# Reading substitutions in a minibinder against an archaeal GINS protein

The binder covers exposed strands and a neighbouring helix, rich in aromatic and aliphatic side chains, on an archaeal GINS subunit domain-containing protein. All structures and effects on binding here are a model's predictions, not measurements.

Target: MGDRVLGPYRQGQEVELPFWITAHLVGMGYAKFKDEDQLTTKSLSTTHYKESLPGSRDLPKLPKSFYFQLRRLLKDLKSQEAKDRAMGRELDKALGLARDIVGIRIRKIANLAASGEHPAELTSNLTAEEVALFEKVRKQVDSWRKEILGRDSDR

Starting binder, 63 residues: SFSEEDYELARKDAREALSKGENIEAKGKVSFSGKISMEALEKYIERLIKIGEIEQKEYEESN

Predicted complex (target, then binder):
Amino acid sequence: MGDRVLGPYRQGQEVELPFWITAHLVGMGYAKFKDEDQLTTKSLSTTHYKESLPGSRDLPKLPKSFYFQLRRLLKDLKSQEAKDRAMGRELDKALGLARDIVGIRIRKIANLAASGEHPAELTSNLTAEEVALFEKVRKQVDSWRKEILGRDSDR
Amino acid sequence: SFSEEDYELARKDAREALSKGENIEAKGKVSFSGKISMEALEKYIERLIKIGEIEQKEYEESN
């Protein structure tokens, strides 16, 4: 029961709220996102570099809100392009980086999920969305292994 | 004040976040614009948090 205590809030006060609520309030005009949470095309370039390091299987830690902020960035750039065609180059760059990052992360997550035992520290750098993906892949791989090897498990 | 249409939008937003795999309890920072009284906004936010909890439970049951 009522263990949550909110406020009192003040105009201009910085408050931490669930992401979906922040987006809802911003869309209604009652709040503004803080710049420190915003992704930019520049920050995507940095993320892309870290993910793309040759031979790396590491999953660099992403902000908890990474995919939320990525969708927000792309939506904002599409809106800006609609008003100014010169922004098309910026949008194209962000889309390319996003596709590369997502593809690289998917491969790393799938490989981790398929490898069998995976300590919690190996998944600690995943966002909640990525943990969900990881678990779905892991379950399918485990089920397949049991289907194939279960008939020979008497050894 | 906040209408039933505002609450229906909030339910839609919560469901959309859940369908995309967002951790609905993960938090980010915002600052308030001051367009309405802070008391009204605080009450609205309290109700939104409860809406998110309800939608989370329904999502998990449908899982």
């Amino acid at each position: 029961m009522g263990d949550r205590v909110l406020g009192p809030y003040r105009q201009g006060q910085e408050v931490e709220l669930p992401f979906w609520i922040t987006a809802h309030l911003v869309g209604m005009g009652y709040a503004k996102f803080k710049d420190e949470d915003q992704l930019t095309t520049k920050s995507l370039s940095t993320t892309h570099y870290k993910e793309s390091l040759p031979g790396s299987r590491d999953l660099p830690k992403l902000p908890k809100s990474f995919y939320f902020q990525l969708r927000r960035l792309l939506k904002d750039l599409k809106s800006q392009e609609a008003k100014d065609r010169a922004m098309g180059r910026e949008l194209d760059k962000a889309l390319g980086l996003a596709r590369d990052i997502v593809g690289i992360r998917i491969r790393k997550i799938a490989n981790l999920a398929a490898s069998g035992e995976h300590p919690a520290e190996l998944t600690s750098n995943l966002t909640a969305e990525e943990v969900a993906l990881f678990e779905k892949v892991r379950k399918q791989v485990d089920s397949w292994r049991k289907e194939i090897l279960g008939r020979d498990s008497d050894r | 004040s906040f209408s039933e249409e505002d609450y229906e939008l909030a339910r839609k937003d919560a469901r959309e976040a859940l369908s995309k795999g967002e951790n609905i309890e993960a938090k980010g920072k915002v600052s308030f614009s001051g367009k309405i009284s802070m008391e009204a906004l605080e009450k609205y936010i309290e109700r939104l948090i409860k809406i998110g909890e309800i939608e989370q439970k329904e999502y998990e049951e449908s899982n």

Each design is compared with the parent, the best design so far. Substitutions are always in the binder, and target residues are labelled as such.

## A14L, K27T, E42Q

Problem: What follows from changing both helices and the strand with A14L, K27T and E42Q?

Solution: Predicted stability is about the same, so the starting binder remains the parent. L14 packs on target W20, as alanine does. T27 removes a positive charge near target R4 and hydrogen-bonds to target E16, while Q42 loses a hydrogen bond to the target Y9 backbone. Gains and losses may cancel.

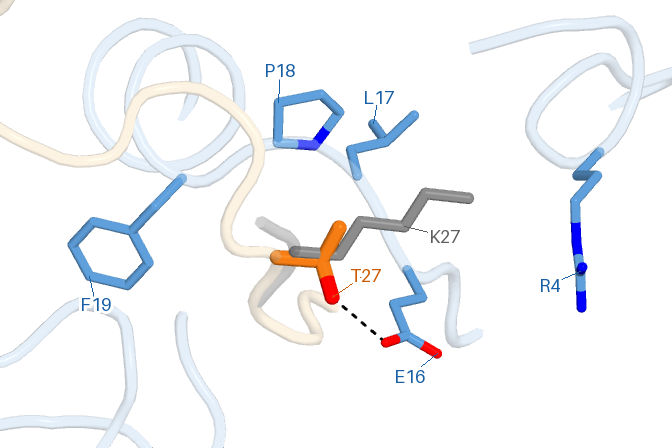
K27T near target R4 and E16, with the old side chain gray, the new one orange and target residues blue. The close-ups each come from a single predicted structure, whose polar contacts are dashed; some don't hold up in repeat predictions, and the text doesn't count them.

## A14I, A26D, S31Q

Problem: How do A14I in the first helix, A26D in a loop and S31Q in the strand fare?

Solution: Together they are predicted to stabilize the complex, and this design becomes the parent. I14 still meets target W20, and D26 keeps the backbone bond to target F19. Q31 adds packing and a hydrogen bond at target G12. Its longer reach may help, but no substitution is isolated.

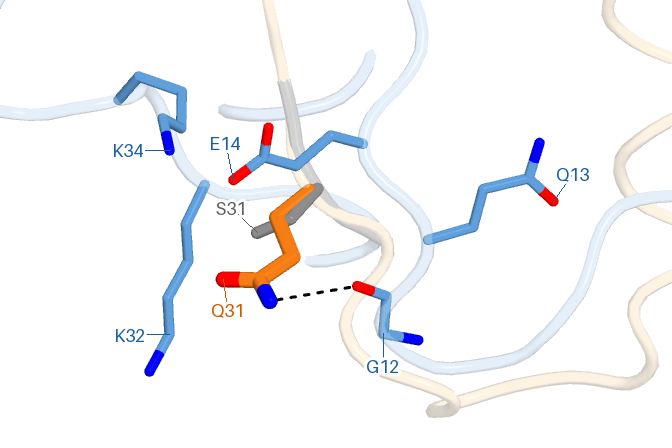
S31Q beside target G12, E14 and K32.

## K27T, E42Q, I49L

Problem: What happens when K27T and E42Q accompany I49L in the second helix?

Solution: The set is predicted to destabilize the complex. T27 again bonds to target E16, and Q42 again loses its bond to target Y9. L49 leaves target L6 for P18 and I21, suggesting that side-chain branching influences how this helix sits.

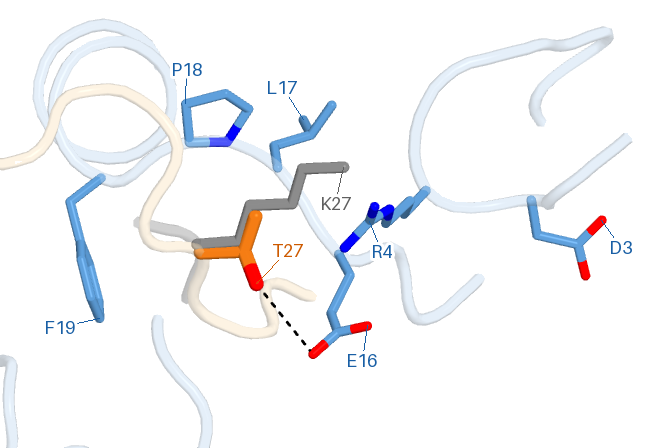
K27T beside target E16, L17 and P18.

## K20S, G21A

Problem: What do K20S and G21A do where the first helix ends?

Solution: Destabilization is predicted. S20 removes a like charge near target R71 but gives up lysine's packing there, and A21 loses glycine's marginal contacts. Binder E22 also loses its salt bridge to target R71, so the turn may have shifted.

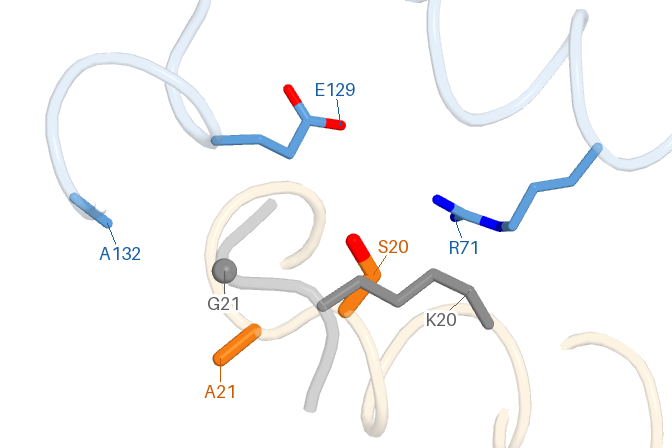
K20S and G21A near target R71, E129 and A132.

## I14F, Q31S

Problem: How does I14F in the first helix combine with Q31S in the strand?

Solution: The pair is predicted to destabilize the complex. S31 lacks glutamine's hydrogen bond to target G12. F14 still packs on target W20, but binder I24 loses that contact and binder D13 its bond to target H24, perhaps because the ring crowds them.

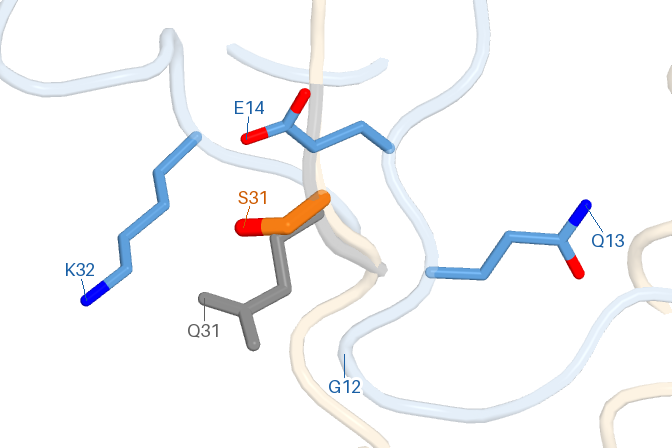
Q31S beside target G12 and K32.

## G28Y, I45H

Problem: What comes of G28Y in the strand and I45H in the second helix?

Solution: A large destabilization is predicted. Y28 keeps glycine's backbone bond to target L17 and adds contacts including target F19, F33 and F68. Polar H45 abandons target Y9, L17 and L25 for W20 and I21. Lost hydrophobic packing or strain from the tyrosine could outweigh the additions.

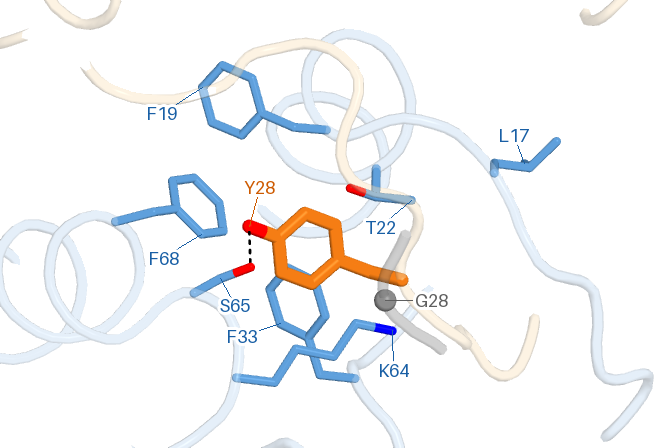
G28Y among target F19, T22, F33 and F68.

## D6N, K35R, Y44H

Problem: What is the effect of D6N and Y44H in the helices, with K35R in a loop?

Solution: They are predicted to destabilize the complex. N6 still touches target M28, and R35 trades packing on target Y30 for a bond to the target M28 backbone. The likeliest cost is H44, which loses tyrosine's hydrogen bond to target H24 and its packing on target H24, L25 and M28.

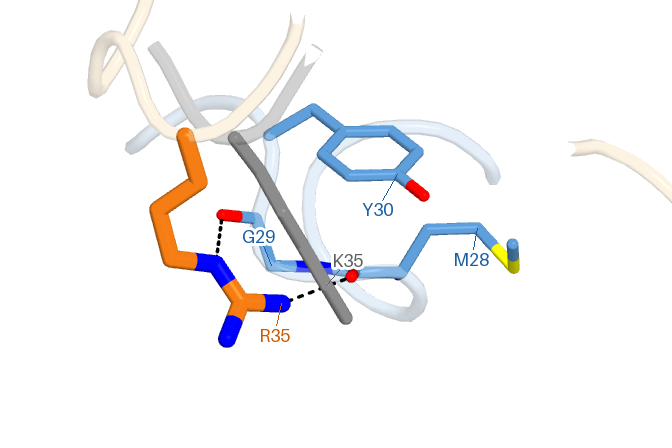
K35R near target M28, G29 and Y30.

## K27L, I36K, I45V

Problem: How does the complex respond to K27L in the strand, I36K in a loop and I45V in the second helix?

Solution: Its predicted stability falls. L27 retains lysine's packing and adds a backbone bond to target K64, while K36 still meets target Y30. The shorter V45 no longer reaches target L25, possibly leaving a hydrophobic gap.

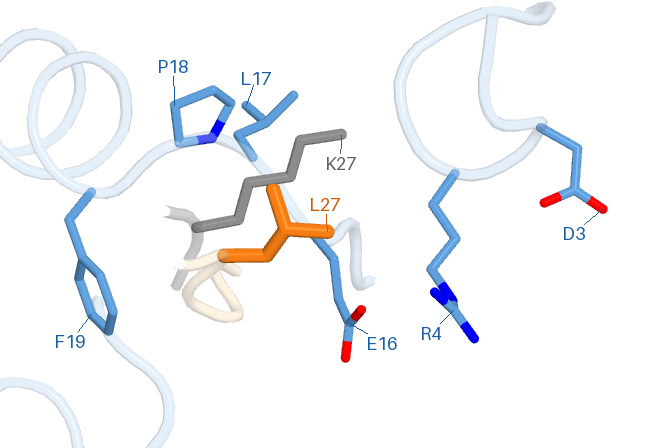
K27L beside target E16, L17 and P18.

## K29E, M38S, E42Q

Problem: What results from K29E in the strand, with M38S and E42Q in the second helix?

Solution: This combination is predicted to destabilize the complex. E29 gains a salt bridge to target K34 but brings negative charge near target E14, E16 and D37. S38 loses most of methionine's packing on target Y9 and R10, and Q42 keeps only its packing on Y9. Repulsion and thinner packing may both contribute.

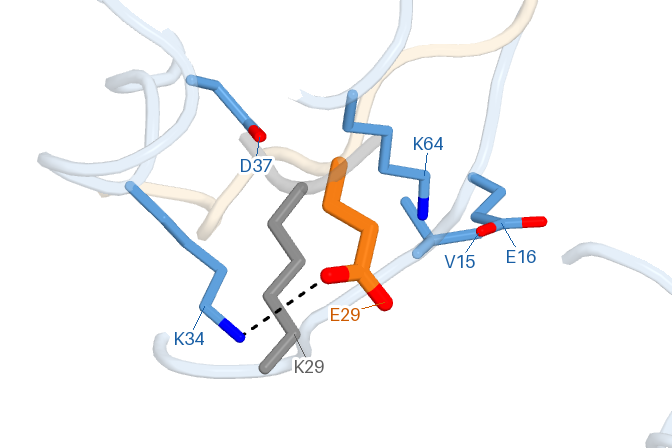
K29E near target E16, K34 and D37.

## D26E, E58I

Problem: Do D26E in a loop and E58I in the second helix matter?

Solution: Yes, they are predicted to destabilize the complex. E26 preserves aspartate's backbone bond and packing with target F19, and neither residue at 58 steadily touches the target. The contacts do not explain the result.

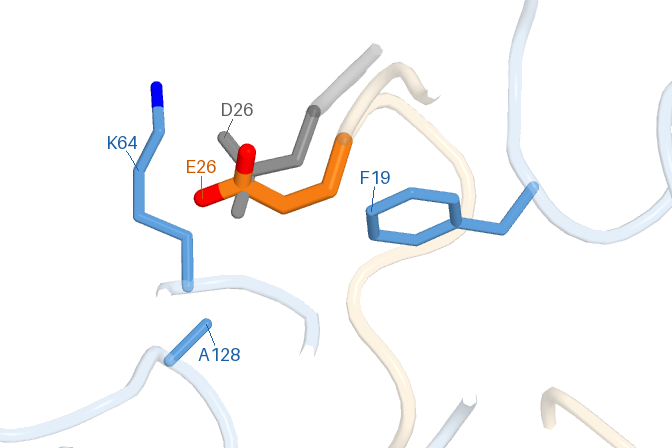
D26E near target F19 and K64.

## D6L, I14F, L41G

Problem: How do the helix substitutions D6L, I14F and L41G fare?

Solution: They are predicted to destabilize the complex greatly. L6 and F14 keep the contacts with target M28 and W20, respectively, but G41 loses leucine's packing on target Y30, and glycine tends to weaken helices. Binder D13 again loses its bond to target H24, so F14 may share the cost.

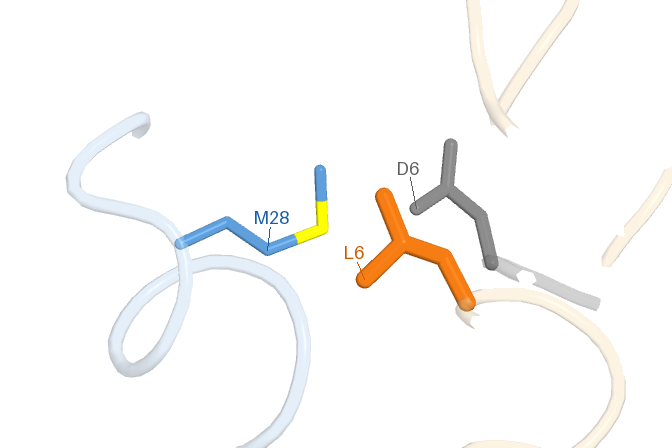
D6L beside target M28.

## K20R, Q31V

Problem: What follows from K20R in the first helix and Q31V in the strand?

Solution: The pair is predicted to stabilize the complex greatly, and this design becomes the parent. R20, like lysine, packs on target R71 despite their like charges. V31 gives up the hydrogen bond to target G12, packs on target G12 and E14, and keeps the backbone pairing with target K32. Valine's preference for strands may help, though the substitutions are not separated.

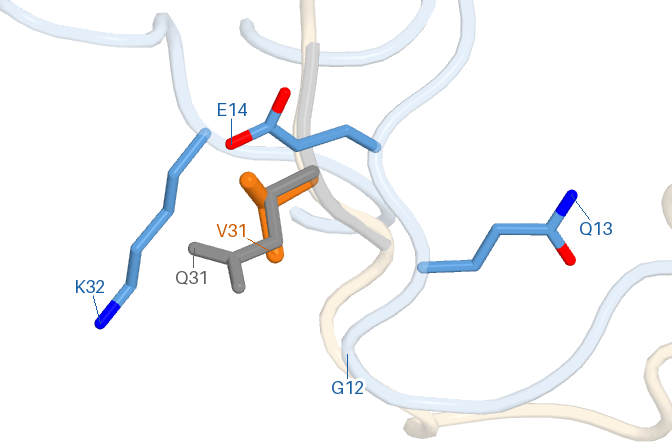
Q31V beside target G12, E14 and K32.

## N23W, K35I

Problem: What do the loop substitutions N23W and K35I bring?

Solution: Predicted stability drops sharply. W23, like asparagine, only grazes target A128, probably leaving its ring exposed. I35 loses most of lysine's packing on target Y30, and binder S33 loses hydrogen bonds to target G29 and Y30, suggesting a disturbed loop.

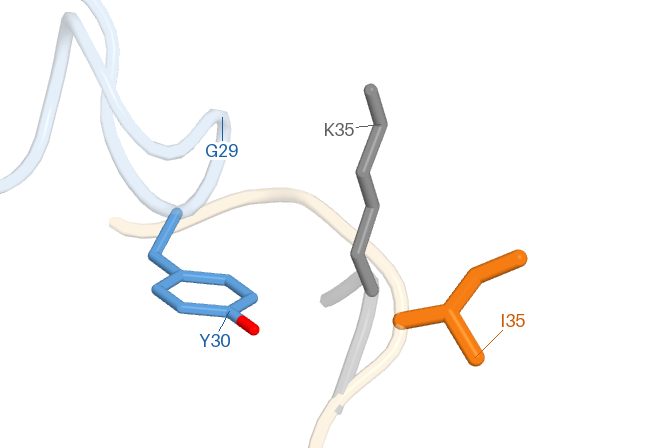
K35I near target G29 and Y30.

## I24L, E53H

Problem: What is the effect of I24L in a loop and E53H in the second helix?

Solution: No clear change in stability is predicted, and the parent stays. L24 makes only faint contact with target W20, where isoleucine packs, and H53 loses a marginal contact with target M1 and G2. Both positions seem fairly tolerant.

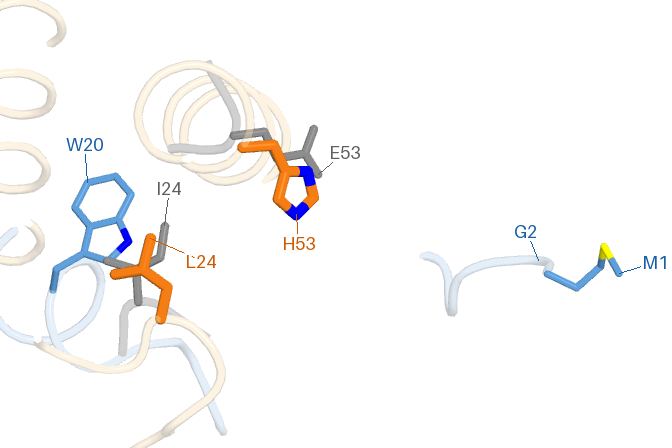
I24L and E53H with target W20, M1 and G2.

## V30A, L48M, E53R

Problem: How does V30A in the strand combine with L48M and E53R in the second helix?

Solution: Predicted stability holds about level, so the parent is kept. A30 retains the backbone bond to target V15 but loses packing on target A31, K32 and F33. M48 extends from target I21 to W20 and H24, perhaps compensating. R53 has no steady contact.

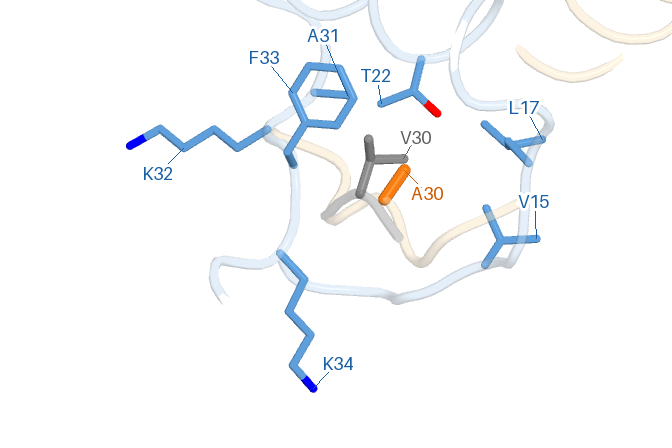
V30A near target T22, A31, K32 and F33.

## E25N, K27T

Problem: What happens with E25N in a loop and K27T in the strand?

Solution: The complex is predicted to be about as stable as before, and the parent stays. Position 25 remains off the interface. T27 again exchanges a like charge near target R4 for a hydrogen bond to target E16, without evident benefit.

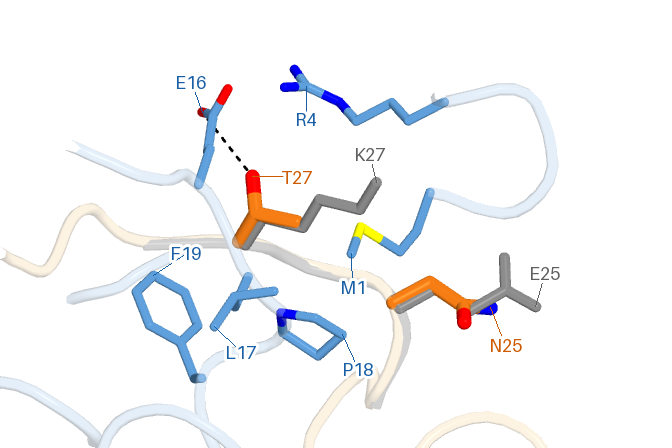
K27T near target R4 and E16.

## What this target wants from a binder

The best design carries A14I, K20R, A26D and S31V. Its interface is confidently modelled, and the complex is predicted to be far more stable than at the start.

Final binder: SFSEEDYELARKDIREALSRGENIEDKGKVVFSGKISMEALEKYIERLIKIGEIEQKEYEESN

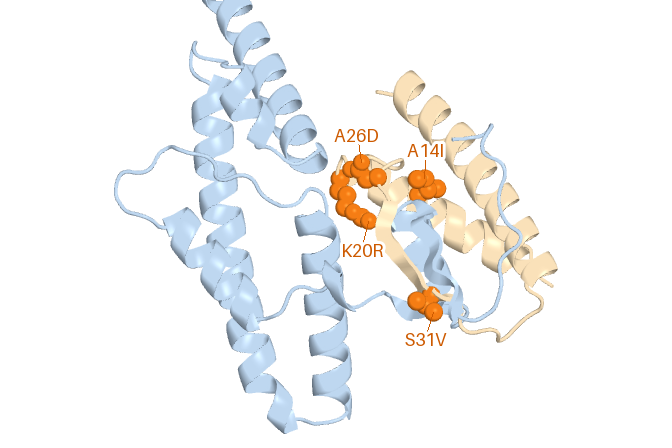
The final complex, with the target pale blue, the binder pale orange and side chains that differ from the start as orange spheres.

The predictions favor a binder strand, positions 28 to 32, whose backbone pairs with target G12, Q13, V15, L17 and K32. They favor glycine at 28, lysine at 29 near acidic target residues, and valine at 31. Nearby, binder D26 forms a salt bridge with target K64.

Around the strand, they favor hydrophobic packing: I14 on target W20, M38 on target Y9, and I45 on target Y9, L17 and L25. Binder Y44 packs on and hydrogen-bonds to target H24, E42 bonds to the target Y9 backbone, and the long side chains of R20 and K35 lie against target R71 and Y30.

The predictions disfavor designs with phenylalanine at 14, bulk at 23 or 28, an acid at 29, isoleucine at 35, or smaller or more polar residues at 38, 41, 44 and 45. Because substitutions come in groups, each preference is an inference.